Client: What surface does this nanobody cover on its target, the dihydroxyacetone kinase subunit DhaL of Salibacterium aidingense?

The target sequence is: MNSLNIDDFKNIFSEISTLMNDNKNYLCELDGVLGDGDIGVTMASGFSFVKKELQEKQSLGDFGQFFRTCGSVMSEKAPSTMGTLLGSGFIKASKSLKGKESLDQSDLVELFNQINDGIQSRGKAEIGDKTILDALTPAVKALEKEKNASIETMILEAYKAAEVGMKQTIEMQSNKGRGARYQENSKGKQDPGATVAKLIFEGFRIYINQHKAI

The starting nanobody is: QVQLQESGGGLVQAGDSLRLSCAASGRTSSILLMGWFRQAPGKEREFVAASYYYNLIRDSVKGRFTISRNNAKNTVYLQMNSLKPEDTAVYYCVAYANLGGSLSSGDDIETYWGQGTQVTVSS

The two are predicted to dock like this:
Amino acid sequence: MNSLNIDDFKNIFSEISTLMNDNKNYLCELDGVLGDGDIGVTMASGFSFVKKELQEKQSLGDFGQFFRTCGSVMSEKAPSTMGTLLGSGFIKASKSLKGKESLDQSDLVELFNQINDGIQSRGKAEIGDKTILDALTPAVKALEKEKNASIETMILEAYKAAEVGMKQTIEMQSNKGRGARYQENSKGKQDPGATVAKLIFEGFRIYINQHKAI
Amino acid sequence: QVQLQESGGGLVQAGDSLRLSCAASGRTSSILLMGWFRQAPGKEREFVAASYYYNLIRDSVKGRFTISRNNAKNTVYLQMNSLKPEDTAVYYCVAYANLGGSLSSGDDIETYWGQGTQVTVSS
């Protein structure tokens, strides 16, 4: 497959919502070491409302409107640090995808570059700080490396990179946000934000595996 | 099922260079990422650099440290230039490998550690 349309993305976000709900308690357990223990609740709620809004709107027009909806709903329905970061990422992506009704390989790289940049600008983290970027940035670099391959290959490699990046966070200390106060307590657990990023790419992977034979 | 052997550590003076090597053996075709963490006295282990089909490096050592990899030899290298006393640590090689299945399951990545090599930088 060489492009994904709005309906593909609605189904991808449905898979992401399912994954966030299925992993709700696990995410809260990871988050409970450093924070309020609520990231699983806010991600499950935020992505459930995003899924609902995307499915109820009969005409999103283009991917600018699609991601503006994602960002606005996430910010409103997941009013947490992670929800704000993801909301900022989706809003930044919405601006670069205005007028596009399908996304090719180059557009997918742009999408995730803009999400990464929006999160980085808001959060001010770097690789090794034990954050969502430790999975997202490797995934973006994998997409860039594979941009001349099929979308199936690009997403597989991004998913693998996100998973490896998430696993790396197990041995990191938190240097940003709440986790910075409790560095010793974060040791030996993977970062909940990096886990959220991996689940996002897992949703893409699941959808594309179900449809690659078409 | 993957074994990692570091080499190249030692005692050096500030401003010197060292090159660490880590050779993988065993089921090396399953290795995805190889990299380096370090643990200074009294501190927790911290990320330094990683090499996959892309390279990542901690910003605090960017410009002084460079990571490279020879896939034919299953070896990763950390070139450390302009060493400072604060670089004193045990440096651990790490590898992430998929030995058991499809990555679509999400739980198939295994982590392997070397025994570490001491780097001591005197002022």

Consultant: It covers mainly two helices and their neighbouring loops. CDR2 lies against the target helix bearing P138, K141 and K145, while CDR1 and CDR3 meet the one running through K160, V164 and Q168. Framework residues reach target I127, E171 and M172. Numbering is sequential along each chain, not an antibody scheme; here, positions up to 113 are the binder's and higher ones the target's. All structures and binding outcomes we discuss come from a prediction model, not from measurement.

Client: How does L33K+Y52R+Y54E+L56F compare with the start?

Consultant: It is far less likely to bind, by the model, which cannot place it reliably. Originally L33 rests against target V164 and Q168, and Y54 against P138, K141 and A161. Charges may suit these partly nonpolar spots poorly, but no single mutation can be blamed.

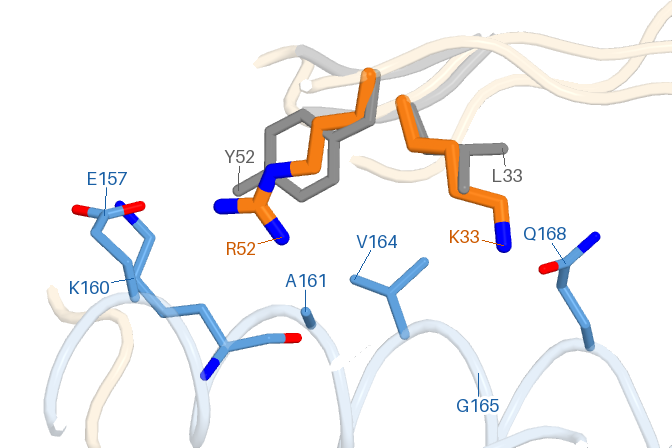
L33K and Y52R laid onto the earlier pose near target A161, V164 and Q168, with old side chains gray, new ones orange and target residues blue. Throughout, dashed lines are the polar contacts of just the one model drawn; the discussion ignores those that don't recur across predictions.

Client: What about Y54F+S104Q?

Consultant: This mutant is predicted to bind better and becomes the running best. Without its hydroxyl, the CDR2 ring keeps target P138 and K141 and exchanges A161 for A142 and K145. Proline, alanine and lysine's carbon chain plausibly suit a nonpolar ring. Q104 in CDR3 only grazes the target around R205, and the two contributions cannot be separated.

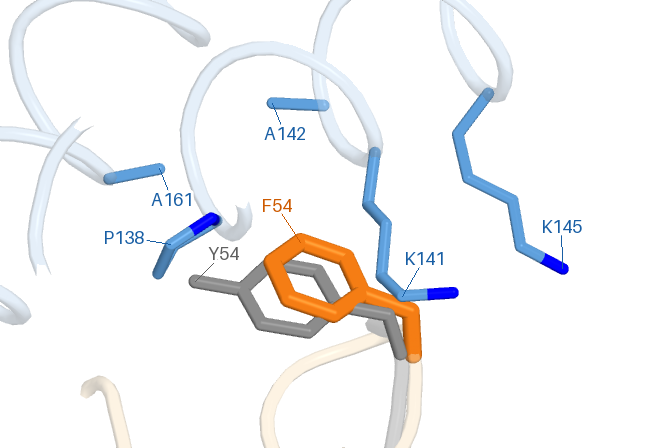
Y54F beside target P138, K141, A142 and K145.

Client: And Y96R, in CDR3?

Consultant: It underperforms the running best in silico by a wide margin. Arginine keeps tyrosine's contacts with target V164, K167 and Q168, even adding a hydrogen bond to Q168. However, the pose shifts and framework R45 loses its salt bridge to target E171. A positive charge beside K167 may be unwelcome.

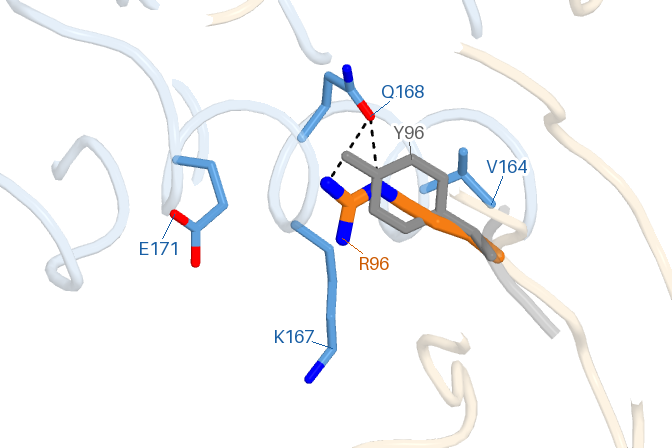
Y96R with target V164, K167, Q168 and E171.

Client: How does L33V+R58Y fare?

Consultant: It is predicted to bind worse. R58 in CDR2 forms a salt bridge with target D129 and hydrogen-bonds to the backbone of I127 and G128, whereas tyrosine merely leans on I127. The shorter V33 also loses Q168. I suspect the lost polar network, though either mutation could matter.

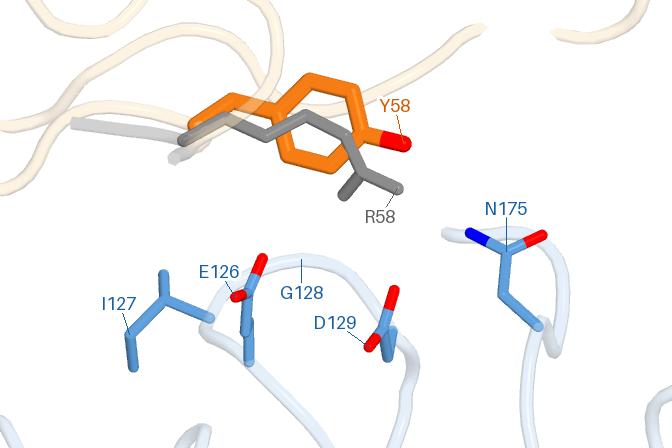
R58Y beside target I127, G128 and D129.

Client: What happens with L33N+Y53W+I57H+R58D?

Consultant: Predicted binding is far worse. D58 replaces the salt bridge with a like charge near target D129, a plausible cause. N33 gains a hydrogen bond to Q168, while W53 and H57 touch the same target residues as their predecessors.

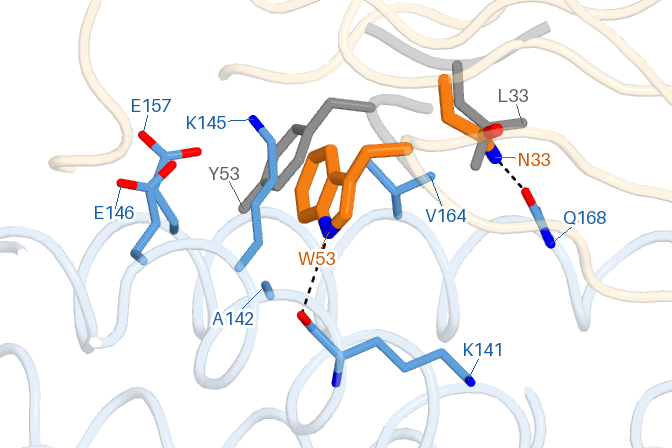
Y53W and L33N with target A142, K145, V164 and Q168.

Client: And Y52G+F54T?

Consultant: By the model, binding becomes much less likely. Both CDR2 rings disappear: G52 loses target A161, and T54 retains only K141, giving up P138, A142 and K145. The small replacements probably leave this surface poorly covered.

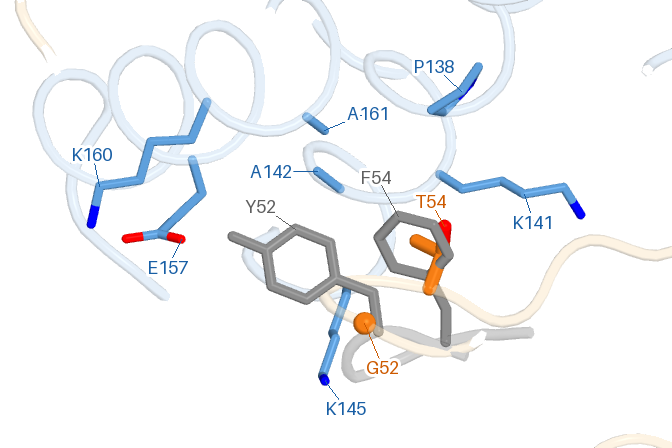
F54T and Y52G near target P138, K141 and A161.

Client: What does F54W+D59N+Y96M+L103W do?

Consultant: It performs about the same in silico, so the running best stays. W54 still covers target P138, K141 and A142, and M96 keeps tyrosine's partners. N59 retains the backbone hydrogen bond to E126 without the like charge, while W103 trades Y159 for E163 and V164. These replacements seem tolerated, although gains could mask losses.

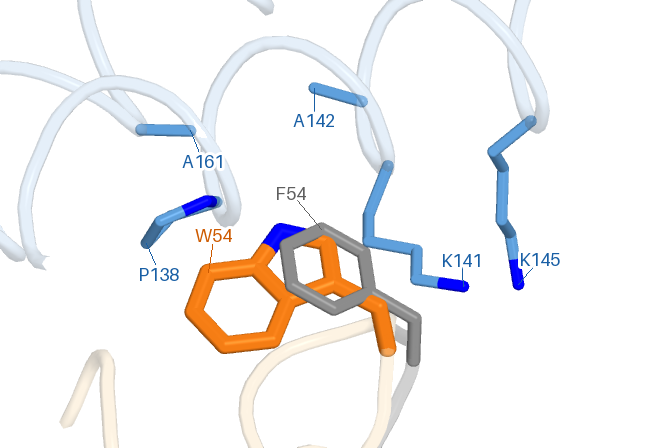
F54W against target P138, K141, A142 and A161.

Client: How about Y53N alone?

Consultant: It outperforms the running best in silico and takes its place. Tyrosine lies against target A142 and K145, whereas asparagine only brushes K145 and E157. Elsewhere, G106 in CDR3 gains a backbone hydrogen bond to E163, and L33 loses Q168. The smaller side chain may let the binder settle differently, but its own contacts do not explain the gain.

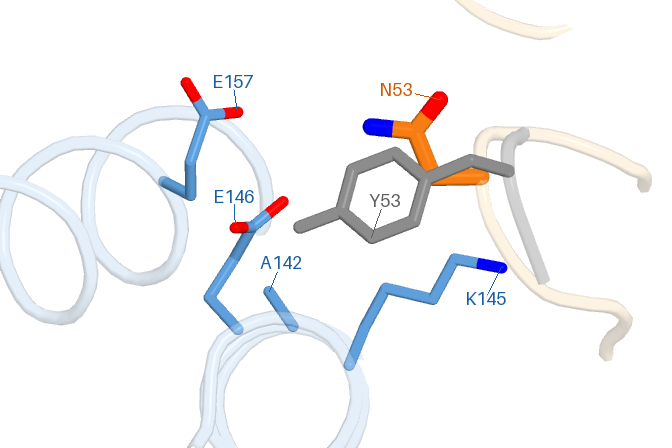
Y53N near target A142, K145 and E157.

Client: With N53 carried forward, what of L32I+L56F+L103G+I109V?

Consultant: That mutant is predicted to bind far worse. In CDR3, G103 gives up target K160, and V109 only skims K167, where isoleucine fits against E163, V164 and K167. I32 loosens from V164, and F56 exchanges K141 for I127. Thinner packing along the V164 helix is a likely explanation.

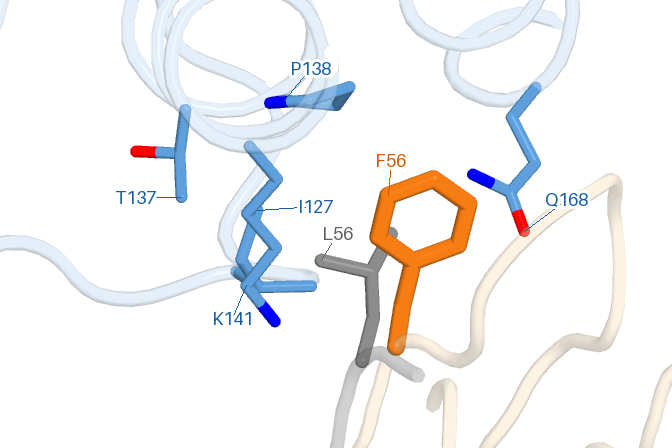
L56F among target I127, P138 and K141.

Client: And N53F+F54S+L56F+I109S?

Consultant: It is far less likely to bind, by the model, and no dependable pose emerges. The serines remove nonpolar side chains that cover target P138 and A142 at position 54, and V164 at position 109. That could be costly, but the new contacts are unknown.

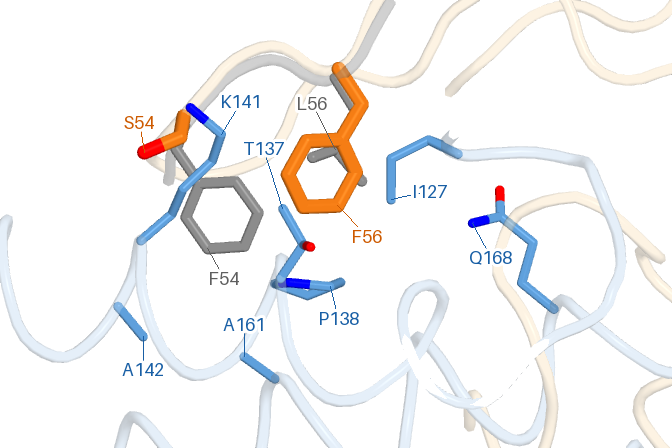
F54S and L56F laid onto the earlier pose near target P138, K141 and A142.

Client: What does I109H do by itself?

Consultant: It underperforms heavily in silico. Isoleucine's contacts with target E163, V164 and K167 vanish, including a backbone hydrogen bond to K167, and histidine finds no lasting partner. Binder L32 also loses V164. This spot appears to suit isoleucine's nonpolar, branched shape much better than a polar ring.

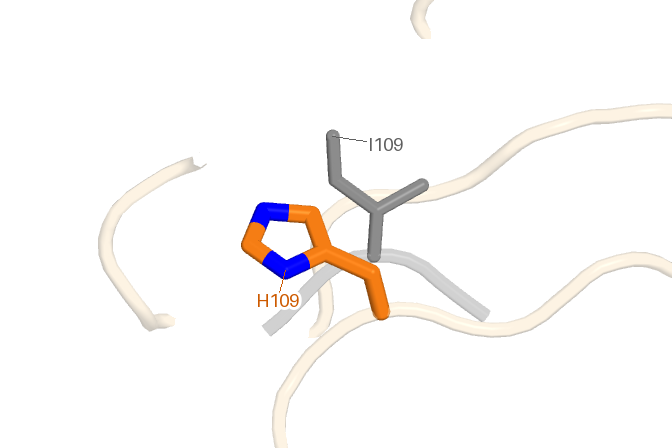
I109H, with the old binder laid onto the new pose and no target residue close enough to draw.

Client: How does F54M+L56I+L103F+S105G compare?

Consultant: It is predicted to bind much worse. Neither M54 nor I56 keeps target P138, and M54 also leaves A142 and A161. F103 spreads over Y159, K160 and E163 with a backbone hydrogen bond to R205, and G105's backbone bonds to Y159. The CDR2 losses may outweigh these CDR3 additions.

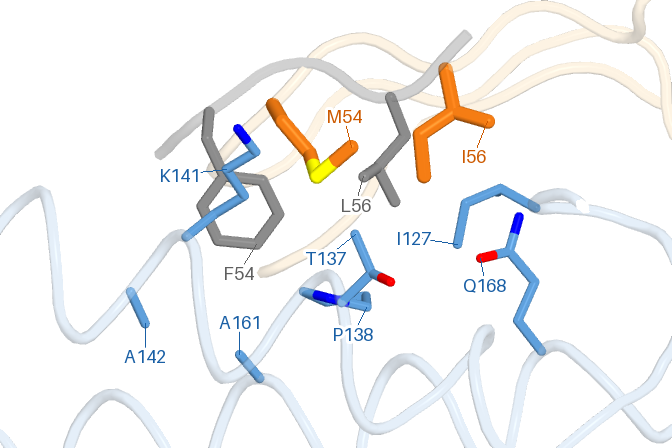
F54M and L56I with target I127, T137, P138 and K141.

Client: What about L33N+G100S+L103F+T111D?

Consultant: This mutant is more likely to bind, by the model, and becomes the running best. N33 exchanges contact with target V164 for a hydrogen bond to Q168. F103 adds Y159 to leucine's K160 contact and makes a backbone hydrogen bond to R205. S100 has no consistent partner, and D111 brings a like charge near E171. N33 and F103 look the likeliest helpers, but neither is isolated, and each also appears in a poorer mutant.

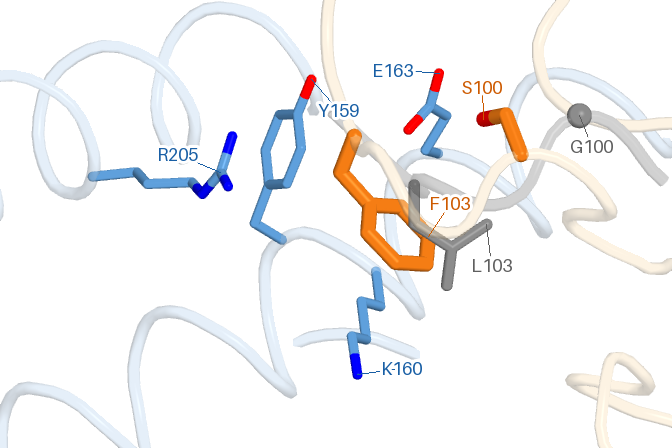
L103F and G100S, shown with target Y159, K160, E163 and R205.

Client: On that background, what does N55E do?

Consultant: Predicted binding is essentially unchanged, and the mutation is not kept. N55 in CDR2 has no stable contact, and glutamate only grazes target K141. Opposite charges apparently offer little when they hardly meet.

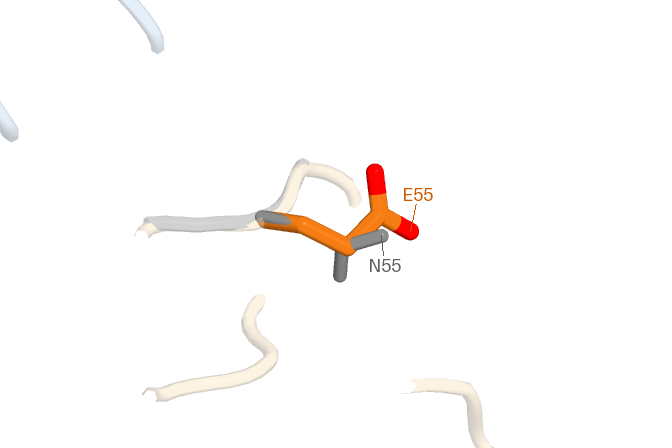
N55E, with no target residue close enough to draw.

Client: And N53S+R58Y+D59W+Y96N?

Consultant: It falls far behind in silico, without a trustworthy pose. In the running best, R58 forms salt bridges with target E126 and D129, D59 has a backbone hydrogen bond to E126, N53 touches K145, and Y96 covers V164, K167 and Q168. Disturbing these sites together may be too much, though the blame cannot be divided.

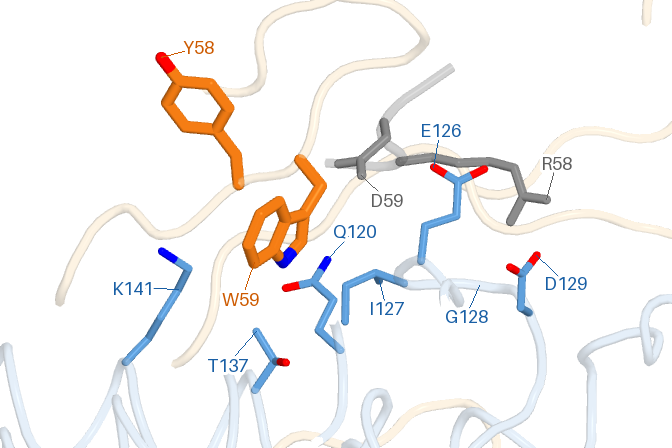
R58Y and D59W laid onto the earlier pose beside target E126, I127 and D129.

Client: How does L32Y+Y96F do?

Consultant: It is predicted to bind worse. Y32 in CDR1 keeps target V164, adds K160 and A161, and hydrogen-bonds to the A161 backbone. F96 keeps the same partners as tyrosine. These contacts do not account for the decline.

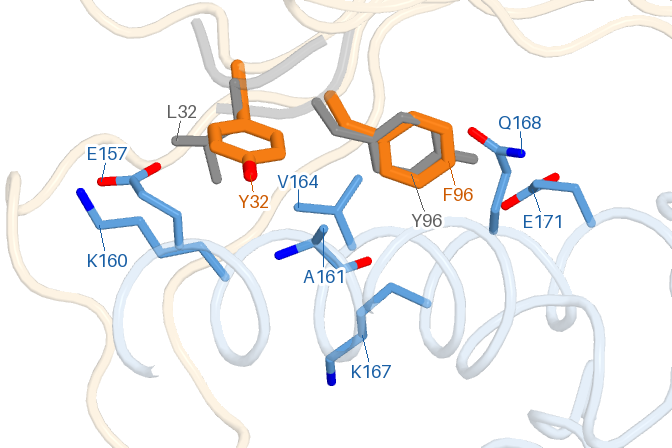
Y96F and L32Y with target K160, A161, V164 and Q168.

Client: What about N53Y+F54Y?

Consultant: It underperforms the running best in silico. Y53 adds target A142 and a hydrogen bond to E157 but lacks asparagine's backbone bond to K145. Y54 adds A161, while neighbouring Y52 loses V164. The result agrees with the earlier gain from Y53N, although here both mutations could contribute.

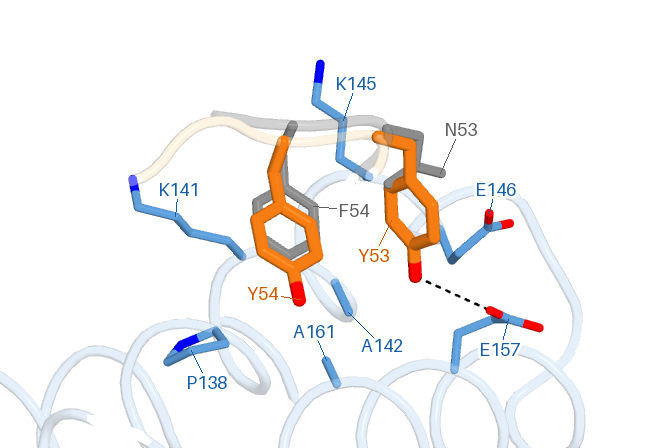
F54Y and N53Y with target P138, K141, K145 and E157.

Client: Which design is best overall?

Consultant: The one carrying L33N+Y53N+Y54F+G100S+L103F+S104Q+T111D. It is predicted to bind far better than the start, with a confidently modelled interface.

Its sequence is: QVQLQESGGGLVQAGDSLRLSCAASGRTSSILNMGWFRQAPGKEREFVAASYNFNLIRDSVKGRFTISRNNAKNTVYLQMNSLKPEDTAVYYCVAYANLSGSFQSGDDIEDYWGQGTQVTVSS

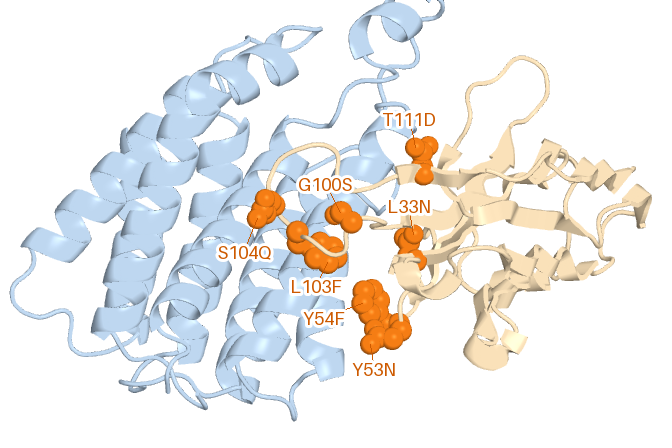
The final complex, with the target pale blue, the binder pale orange and side chains that differ from the start as orange spheres.

Client: So what does this target want from a binder?

Consultant: The predictions favor an aromatic ring at binder position 54, with leucine at 56, covering the target's P138 and K141 patch. Beside them, position 53 does better with small, polar asparagine than with tyrosine. The acidic target loop around E126 and D129 appears to want arginine at 58, although every replacement comes with other mutations.

Along the V164 helix, the predictions favor isoleucine at 109 and an uncharged, bulky residue such as tyrosine at 96. L32, F103 and the hydrogen bond from N33 to target Q168 complete that face, with less certain individual value. In the framework, R45 pairs with target E171, and F37, F47 and W113 supply packing, though none is varied here.

Avoid arginine at 96 and histidine at 109, each very costly in the model on its own. Be wary of small residues at 54 or 109 and of an acid at 58. Extra contacts alone are no guide, since several mutants gain them and are still predicted to bind worse.